The target is a cyclase from Actinomycetes, and the sequence shown may be only one domain of it.

Target sequence: MPTLYIEHPVTDFATWKTAFDRFAGARADAGVRRHRVRRPVDDPAYVVVDLDFDDVAGAERFLGFLKSTVWGSPENAPALAGAPRTRILETAEDHQGSEPSTST

The site lies mainly on helices, with Arg22 to Ala30 on one side and Arg61 to Thr69 on the other, and nearby loops add Ser73, Glu75 and Asn76. It mixes greasy surface (Phe23, Ala26, Phe62, Phe65) with charge (Arg22, Asp29, Arg61, Glu75).

The binder is a nanobody, a single antibody domain that binds through three loops, CDR1 to CDR3. Residues are numbered sequentially along each chain.

Starting nanobody: QVQLQESGGGLVQPGGSLRLSCAASGSTISTYWAGWYRQAPGKQREPVAISFSNGSTMYAEPVKGRFTISRDNAQNKVYLQMNSLKPEDTAVYYCWLFDLARVTRSWGQGTQVTVSS

Folding the sequences together gives this model.
């Protein structure tokens, strides 16, 4: 499942998150299966977003929408404080650590 | 090659209502995102309302609760019902379509909305 990876600075996380949530319908309609929003521990004015898609073409189409319609518009992206960096990623490994076995 | 034609703009008093209509030709709009943007003098064009093809909608905060977007896929039309109009709603309103499958967008010519006493 490919991931559209996005990172950029923000003026304020709460303002960014409000705007991000307004596009929940767009993400659902574009085929985003799961999203993850993360913040650097050392920079609260920065966001890291993963959007998971069924295929690369879907990720590319949604990236095109973001570039043409969202990130160029202060009303759609009111907290954008710098140029987004993006990558479309494939999963090379996805490993869950084992919990220790315990018995009493 | 979708062509868009807006109608329904005009002069209205504060507190009044208008209904904008956008007729699309050249393609069916059922799979498109459809919406309205506006541009006031000296400002950038900004989104007002968007109807996504899955039936969900987005509204800009200044218009929430006052404006309602709807679409008629059978007639290939998009509407914006504007209630409780304010002078700050004065702008040229543009119909907008986005074809996510082709990453292409189309704009109408625009229709003037003027809200003044």
């Amino acid at each position: 499942m490919p991931t559209l990876y996005i990172e950029h600075p923000v003026t304020d996380f709460a303002t960014w998150k409000t705007a991000f949530d307004r596009f929940a319908g767009a993400r659902a309609d574009a085929g985003v299966r799961r999203h993850r929003v993360r913040r650097p521990v050392d920079d609260p004015a920065y966001v890291v977003v993963d959007l998971d898609f069924d295929d690369v073409a879907g990720a590319e189409r949604f990236l095109g929408f973001l570039k043409s319609t969202v990130w160029g518009s202060p009303e759609n992206a009111p907290a954008l404080a710098g140029a987004p960096r993006t990558r479309i990623l494939e999963t090379a490994e996805d490993h869950q650590g084992s919990e220790p076995s315990t018995s009493t | 090659q979708v062509q868009l034609q807006e109608s329904g703009g005009g002069l209205v008093q504060p507190g009044g209502s208008l209904r904008l209509s956008c007729a699309a030709s050249g393609s069916t709009i059922s799979t498109y995102w459809a919406g309205w943007y506006r541009q006031a003098p000296g400002k950038q064009r900004e989104p007002v309302a968007i109807s996504f093809s899955n039936g969900s909608t987005m509204y800009a905060e200044p218009v929430k609760g006052r404006f309602t977007i709807s679409r008629d896929n059978a007639q290939n039309k998009v509407y914006l019902q504007m209630n409780s109009l304010k002078p700050e709603d004065t702008a040229v309103y543009y119909c907008w379509l986005f074809d996510l499958a082709r990453v292409t967008r189309s704009w109408g010519q625009g229709t003037q909305v003027t809200v003044s006493s």

In the starting model, the binder's Trp33 (CDR1) sits against Ala26, Phe62 and Phe65 and hydrogen-bonds to Asp29. In CDR2, Phe52 covers Gly25 and Ala26, Ser53 and Asn54 engage Asp29, and Met58 lies on Arg22. In CDR3, Phe98 meets Phe65, Leu100 contacts Ala30 and Arg61, Val103 contacts Arg61 and Gly64, and Arg105 hydrogen-bonds to the backbone of Ser68.

All structures and binding effects described here are computed predictions; none has been measured.

## Mutant 1: N54H + Y59V + F98Y + L100I

This mutant changes two CDR2 and two CDR3 residues of the starting nanobody, the first working design. The combination is predicted to be severely damaging, so the working design stays. Asn54 had held Asp29 through its backbone, Phe98 had met Phe65, and Leu100 had touched Ala30 and Arg61; Tyr59 had no steady contact. The mutant has no reliable modelled placement, so its new contacts cannot be read, nor can the loss be assigned to one mutation.

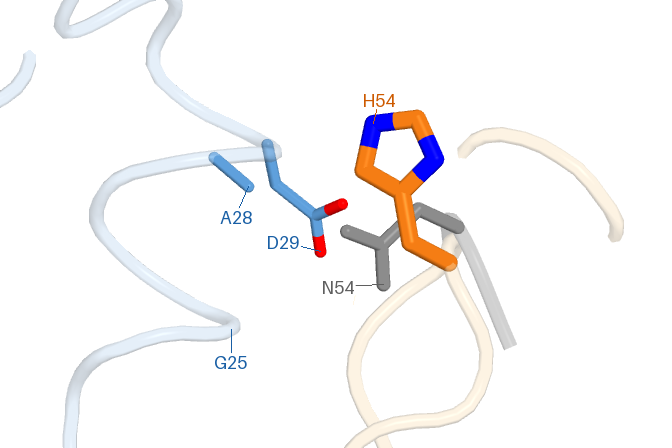
N54H near Gly25, Ala28 and Asp29 of the target, with the old side chain in gray, the new one in orange and the target's residues in blue. Here and below, any dashes link polar atoms that lie close in one sampled model; the text follows the consensus of the predictions, so the two can differ.

## Mutant 2: F52S + N54D + L100I + R105T

With these four mutations, in CDR2 and CDR3, the modelled interaction gets far weaker, and the working design is kept. Phe52 had covered Gly25 and Ala26, and serine offers much less apolar surface. N54D also puts a negative charge beside the target's Asp29, which probably repels it. Which mutation costs most remains open.

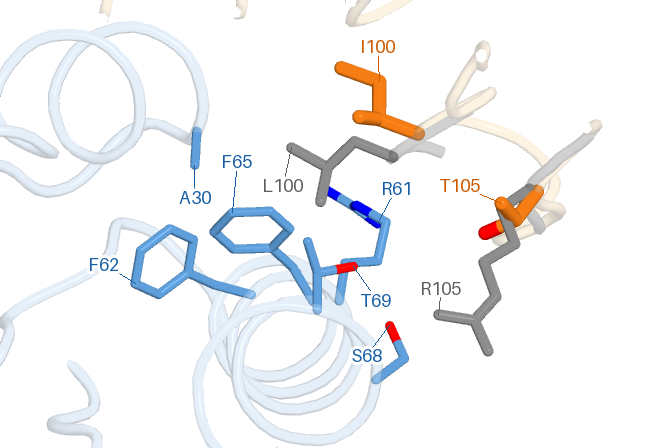
L100I and R105T, laid onto the earlier design's pose, near Ala30, Arg61, Phe65 and Ser68 of the target.

## Mutant 3: F52S + S53Y + F98L + V103T

This set, again split between CDR2 and CDR3, is predicted to be highly damaging and is not carried forward. Ser53 had hydrogen-bonded to Asp29 through both its backbone and its side chain, while Phe52, Phe98 and Val103 had supplied apolar contacts. Three of the four mutations shrink or polarize an apolar side chain, a likely but unproven source of the loss.

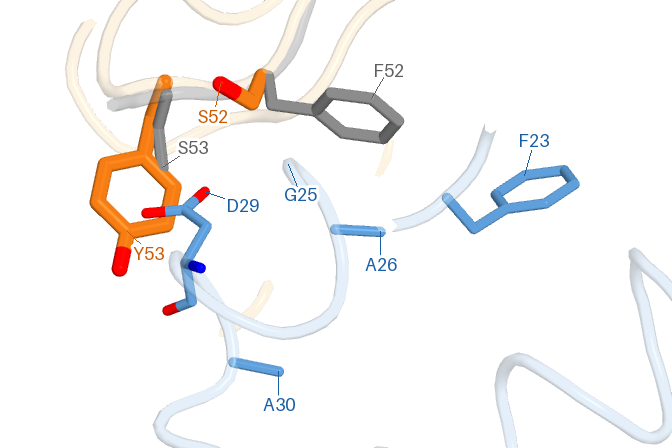
F52S and S53Y, laid onto the earlier design's pose, near Gly25, Ala26 and Asp29 of the target.

## Mutant 4: M58N

Met58, late in CDR2, becomes asparagine. Alone, this mutation is predicted to be very damaging, and methionine stays. Met58 had rested on the target's Arg22. Asparagine is shorter and more polar, so it perhaps cannot replace that contact in this setting.

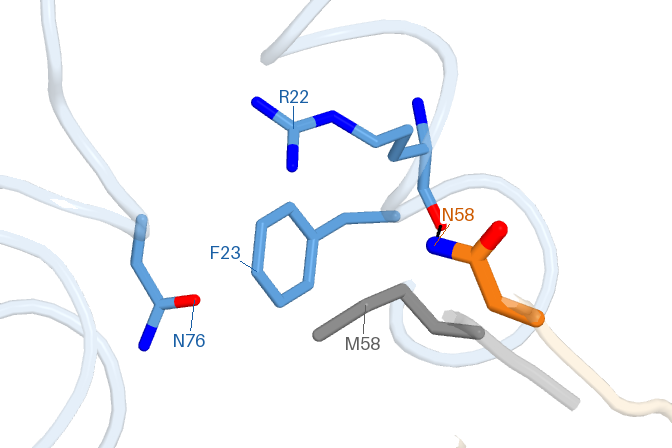
M58N near Arg22, Phe23 and Asn76 of the target.

## Mutant 5: M58N + A101Q

Here the same CDR2 mutation is joined by one in CDR3, where Ala101 only grazes Arg61. The modelled interaction again weakens greatly, and neither mutation is kept. Glutamine has more reach than alanine, but it does not rescue M58N here. With no dependable pose, the model cannot show what Gln101 does.

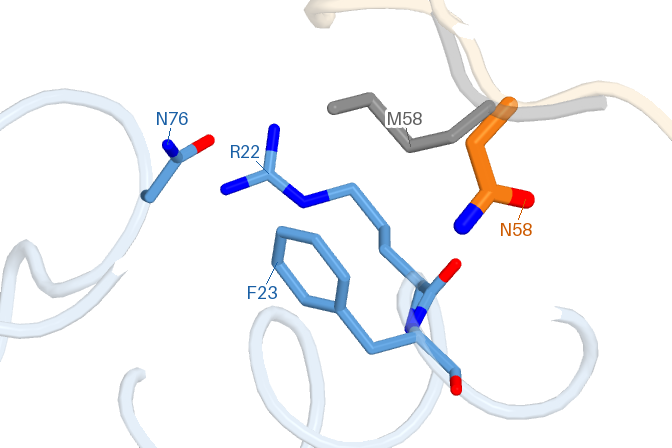
M58N, laid onto the earlier design's pose, near Arg22, Phe23 and Asn76 of the target.

## Mutant 6: R105P

Arg105, at the end of CDR3, becomes proline. The mutation is predicted to be tolerated, with binding about level, and the working design is left as it was. Arginine's side chain had hydrogen-bonded to the backbone of Ser68, whereas proline makes no steady contact. That hydrogen bond therefore seems to contribute little.

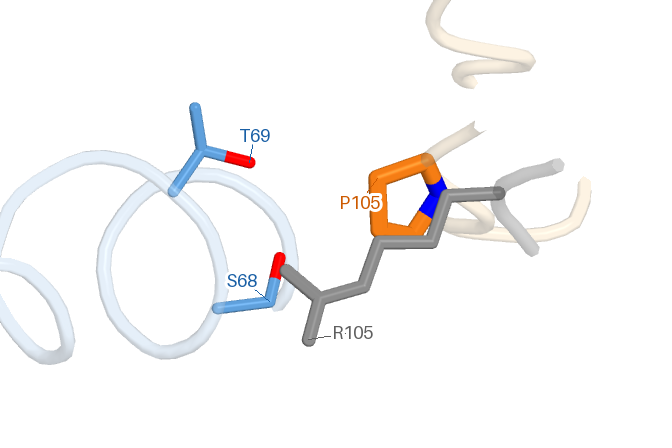
R105P near Ser68 and Thr69 of the target.

## Mutant 7: L100F

Leu100, in CDR3, becomes phenylalanine. This is predicted to be damaging, though less drastically than most mutants so far, and leucine remains. Leu100 had touched Ala30 and Arg61. Phenylalanine is also apolar but bulkier, so size may be the problem.

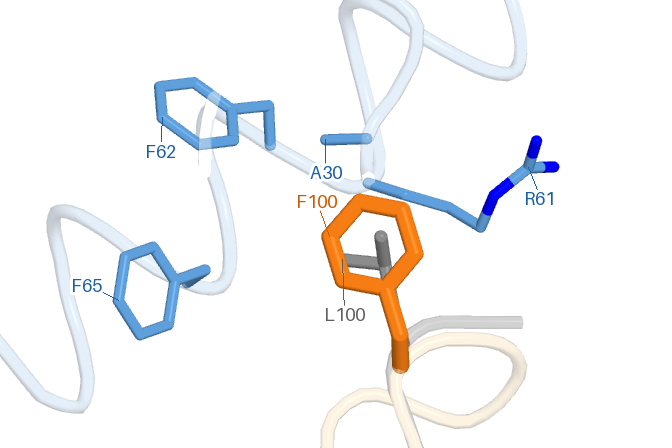
L100F near Ala30, Arg61, Phe62 and Phe65 of the target.

## Mutant 8: S56Y

Ser56, in CDR2, becomes tyrosine, and the modelled interaction gets much weaker; serine is retained. Ser56 had made only a marginal contact with Gly25, so little was there to lose. The likelier difficulty is fitting a large aromatic ring where a small side chain had been.

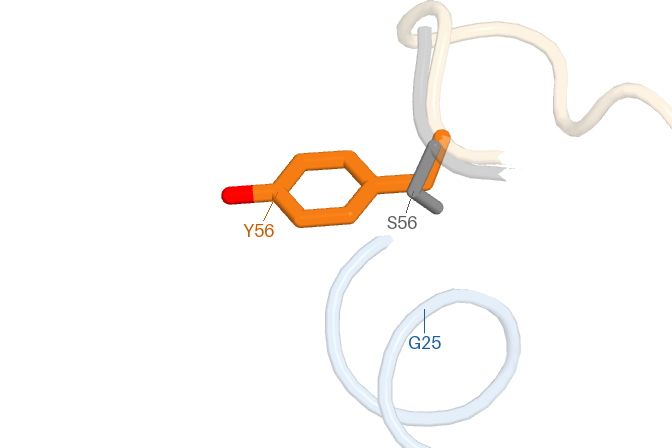
S56Y, laid onto the earlier design's pose, near Gly25 of the target.

## Mutant 9: F52V + S56A + L100K + A101L

Two CDR2 and two CDR3 mutations are combined here, and together they are predicted to be extremely damaging. None is adopted. Valine is smaller than Phe52, which had covered Gly25 and Ala26, and L100K brings a positive charge towards the target's Arg61, an expected repulsion. The separate contributions cannot be told apart.

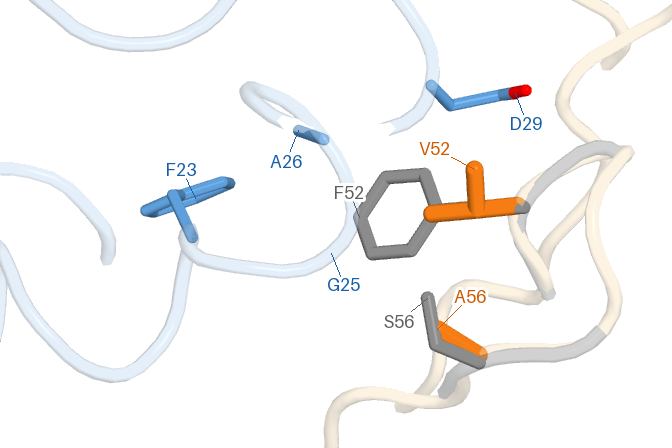
F52V and S56A, laid onto the earlier design's pose, near Phe23, Gly25, Ala26 and Asp29 of the target.

## Mutant 10: Y59V

Tyr59, at the end of CDR2, becomes valine. The mutation is predicted to be tolerated, leaving binding essentially unchanged, and tyrosine stays in the working design. Neither side chain has a steady contact with the target, which fits the flat result.

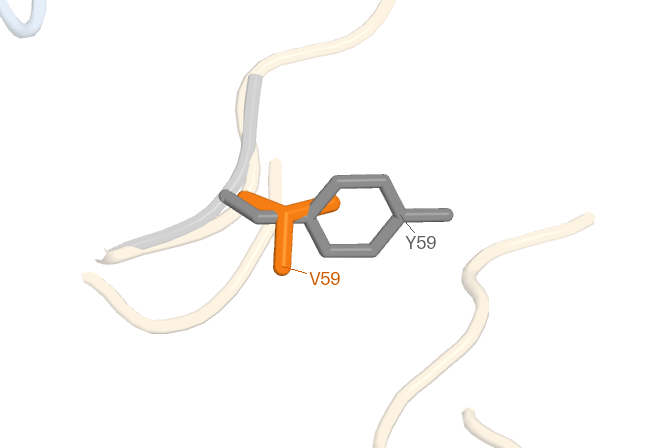
Y59V, with the old binder laid onto the new pose; no target residue is close enough to be drawn.

## Mutant 11: L100S

Leu100 now becomes serine, and the predicted effect is severely damaging. The working design keeps leucine. Serine is small and polar, so it probably cannot supply the apolar contact that leucine makes with Ala30 and Arg61.

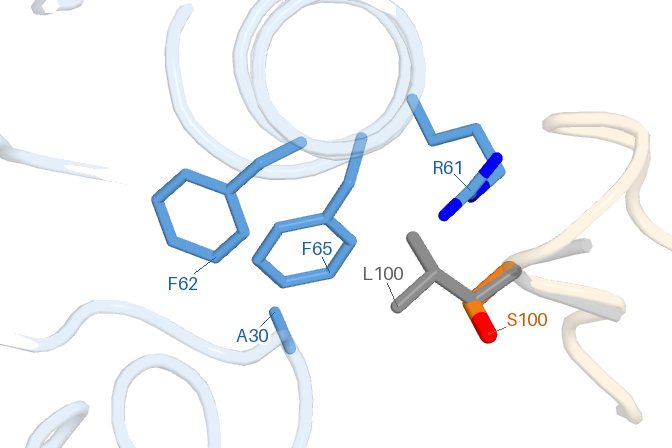
L100S, laid onto the earlier design's pose, near Ala30, Arg61, Phe62 and Phe65 of the target.

## Mutant 12: V103P

Val103, in CDR3, becomes proline. The modelled interaction becomes far weaker, and valine is kept. Val103 had lain against Arg61 and Gly64. Proline is also apolar, but its ring makes the backbone more rigid, which may disturb the loop.

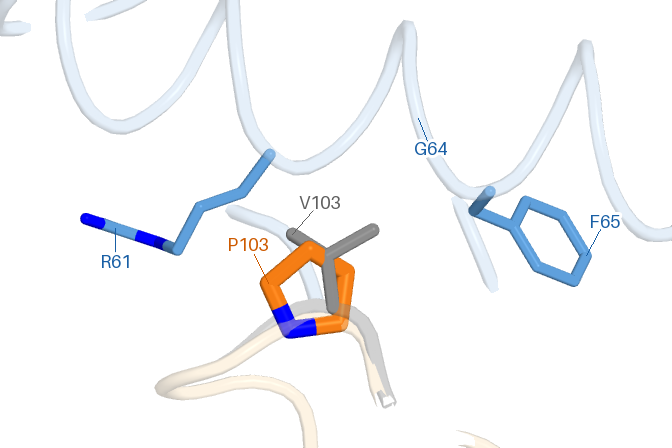
V103P, laid onto the earlier design's pose, near Arg61, Gly64 and Phe65 of the target.

## Mutant 13: F52N

Phe52 becomes asparagine, this time with no other mutation. The change is predicted to be severely damaging, so phenylalanine stays. A smaller, polar side chain is a poor substitute for the aromatic ring over Gly25 and Ala26, which is the probable reason.

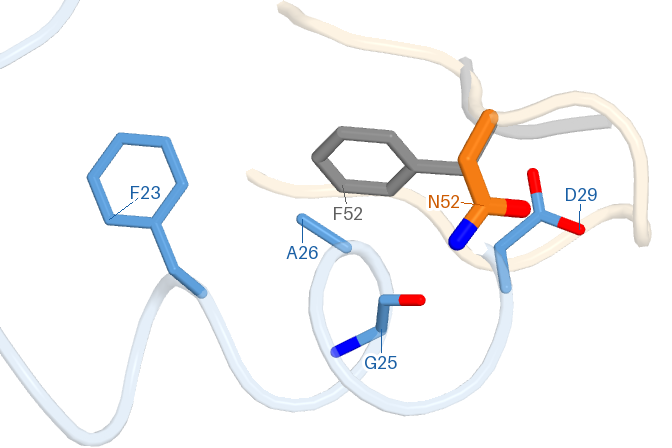
F52N, laid onto the earlier design's pose, near Phe23, Gly25, Ala26 and Asp29 of the target.

## Mutant 14: F52L + S53T + S56A + V103I

These four mutations are mild in chemical terms, yet jointly they are predicted to be very damaging, and the working design does not change. Leucine is apolar but lacks the aromatic ring of Phe52, a possible factor. Without a trustworthy pose, the contacts do not settle which change matters.

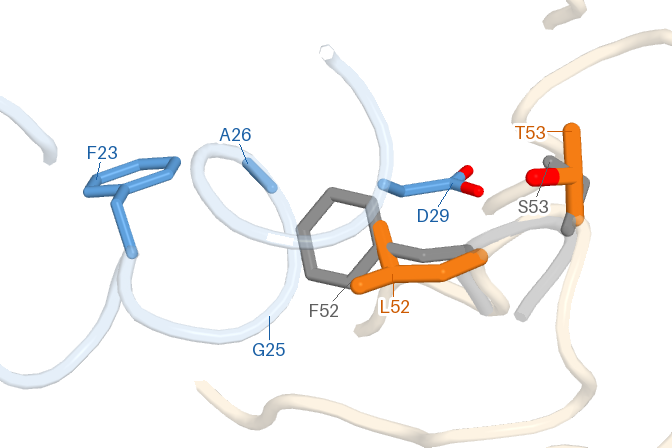
F52L and S53T, laid onto the earlier design's pose, near Phe23, Gly25, Ala26 and Asp29 of the target.

## Mutant 15: Y32L + S53K + M58N + A101Q

This mutant changes Tyr32 in CDR1, Ser53 and Met58 in CDR2, and Ala101 in CDR3. The combination is predicted to be highly advantageous, and all four mutations enter the working design. Lys53 keeps the backbone hydrogen bond to Asp29 and lays its side chain against that residue, where opposite charges plausibly help. Asn58 still contacts Arg22, and Gln101 now rests on Arg61. Residue 32 touches nothing steadily before or after. Elsewhere, Tyr37 reaches Glu75, and Ile50 and Phe52 reach Phe23, while Trp33 gives up Phe62. Since M58N + A101Q failed in the earlier background, the gain depends on adding Y32L, S53K or both; their shares are unknown.

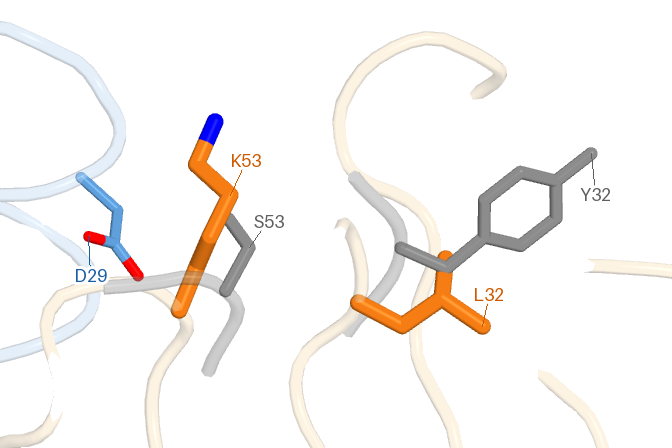
Y32L and S53K near Asp29 of the target.

## Mutant 16: R102E + R105P

Built on the improved design, this mutant changes two CDR3 residues. The modelled interaction gets stronger, and both mutations are carried forward. Neither new side chain has a steady contact, and Arg105's hydrogen bond to Ser68 disappears. The gains lie elsewhere: Asn58 now hydrogen-bonds to both the backbone and side chain of Arg22, and Pro47 meets Asn76. Tyr37 loses Glu75 and Asn76, and Ile50 loses its firm contact with Phe23. R105P alone was neutral in the starting design, which hints that R102E matters, but R102E is not tested alone and the contacts do not explain its role.

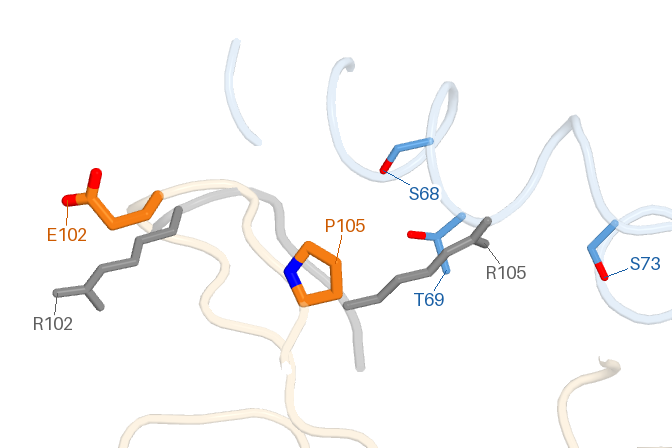
R102E and R105P near Ser68, Thr69 and Ser73 of the target.

## Mutant 17: I50Y

Ile50, at the start of CDR2, becomes tyrosine. The mutation is predicted to be advantageous and joins the working design. Isoleucine had only brushed Phe23; tyrosine lies against Phe23 and Asn76 and hydrogen-bonds to Asn76. Its aromatic ring and polar hydroxyl probably suit this mixed pair. Trp33 also regains Phe62. As the only change, I50Y can be credited with the predicted gain.

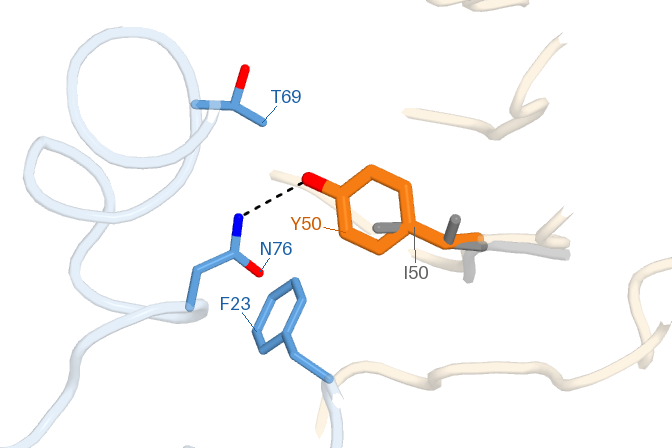
I50Y near Phe23, Thr69 and Asn76 of the target.

## The final design

The last working design is the best overall, with a predicted interaction far stronger than the starting nanobody's. It carries Y32L, I50Y, S53K, M58N, A101Q, R102E and R105P.

Final nanobody: QVQLQESGGGLVQPGGSLRLSCAASGSTISTLWAGWYRQAPGKQREPVAYSFKNGSTNYAEPVKGRFTISRDNAQNKVYLQMNSLKPEDTAVYYCWLFDLQEVTPSWGQGTQVTVSS

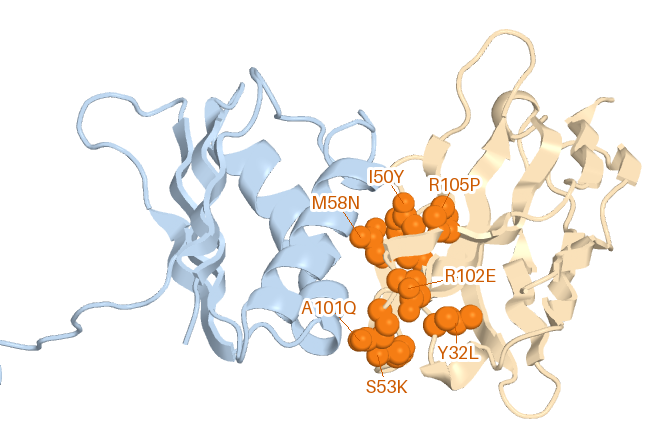
The whole final complex, with the target in pale blue, the binder in pale orange and the side chains that differ from the start as orange spheres.

## What this target wants from a binder

The predictions favor an apolar, aromatic core. Trp33 spans Ala26, Phe62 and Phe65 while hydrogen-bonding to Asp29, though it was never varied. Position 52 favors phenylalanine: asparagine fails alone, and serine, valine and leucine fail only within combinations. Position 50 favors tyrosine, which serves both Phe23 and Asn76.

In CDR3, leucine is the best residue tried at position 100; phenylalanine costs less than serine, while isoleucine and lysine appear only in failed combinations. Valine is favored at 103, where proline alone is damaging. Phe98 is best left in place, on weaker evidence, since its replacements were never isolated.

Around the charged residues, polar partners look useful. Lysine at 53 suits Asp29, and glutamine at 101 can rest on Arg61, but both arrived in a combination. Asparagine at 58 can bind Arg22, yet it fails in the starting background, so it should be judged together with its neighbors.

The predictions advise against a bulky tyrosine at 56 and against small or polar replacements at 52 and 100. Positions 59 and 105 are more forgiving: Y59V and R105P each leave predicted binding nearly unchanged in the starting design.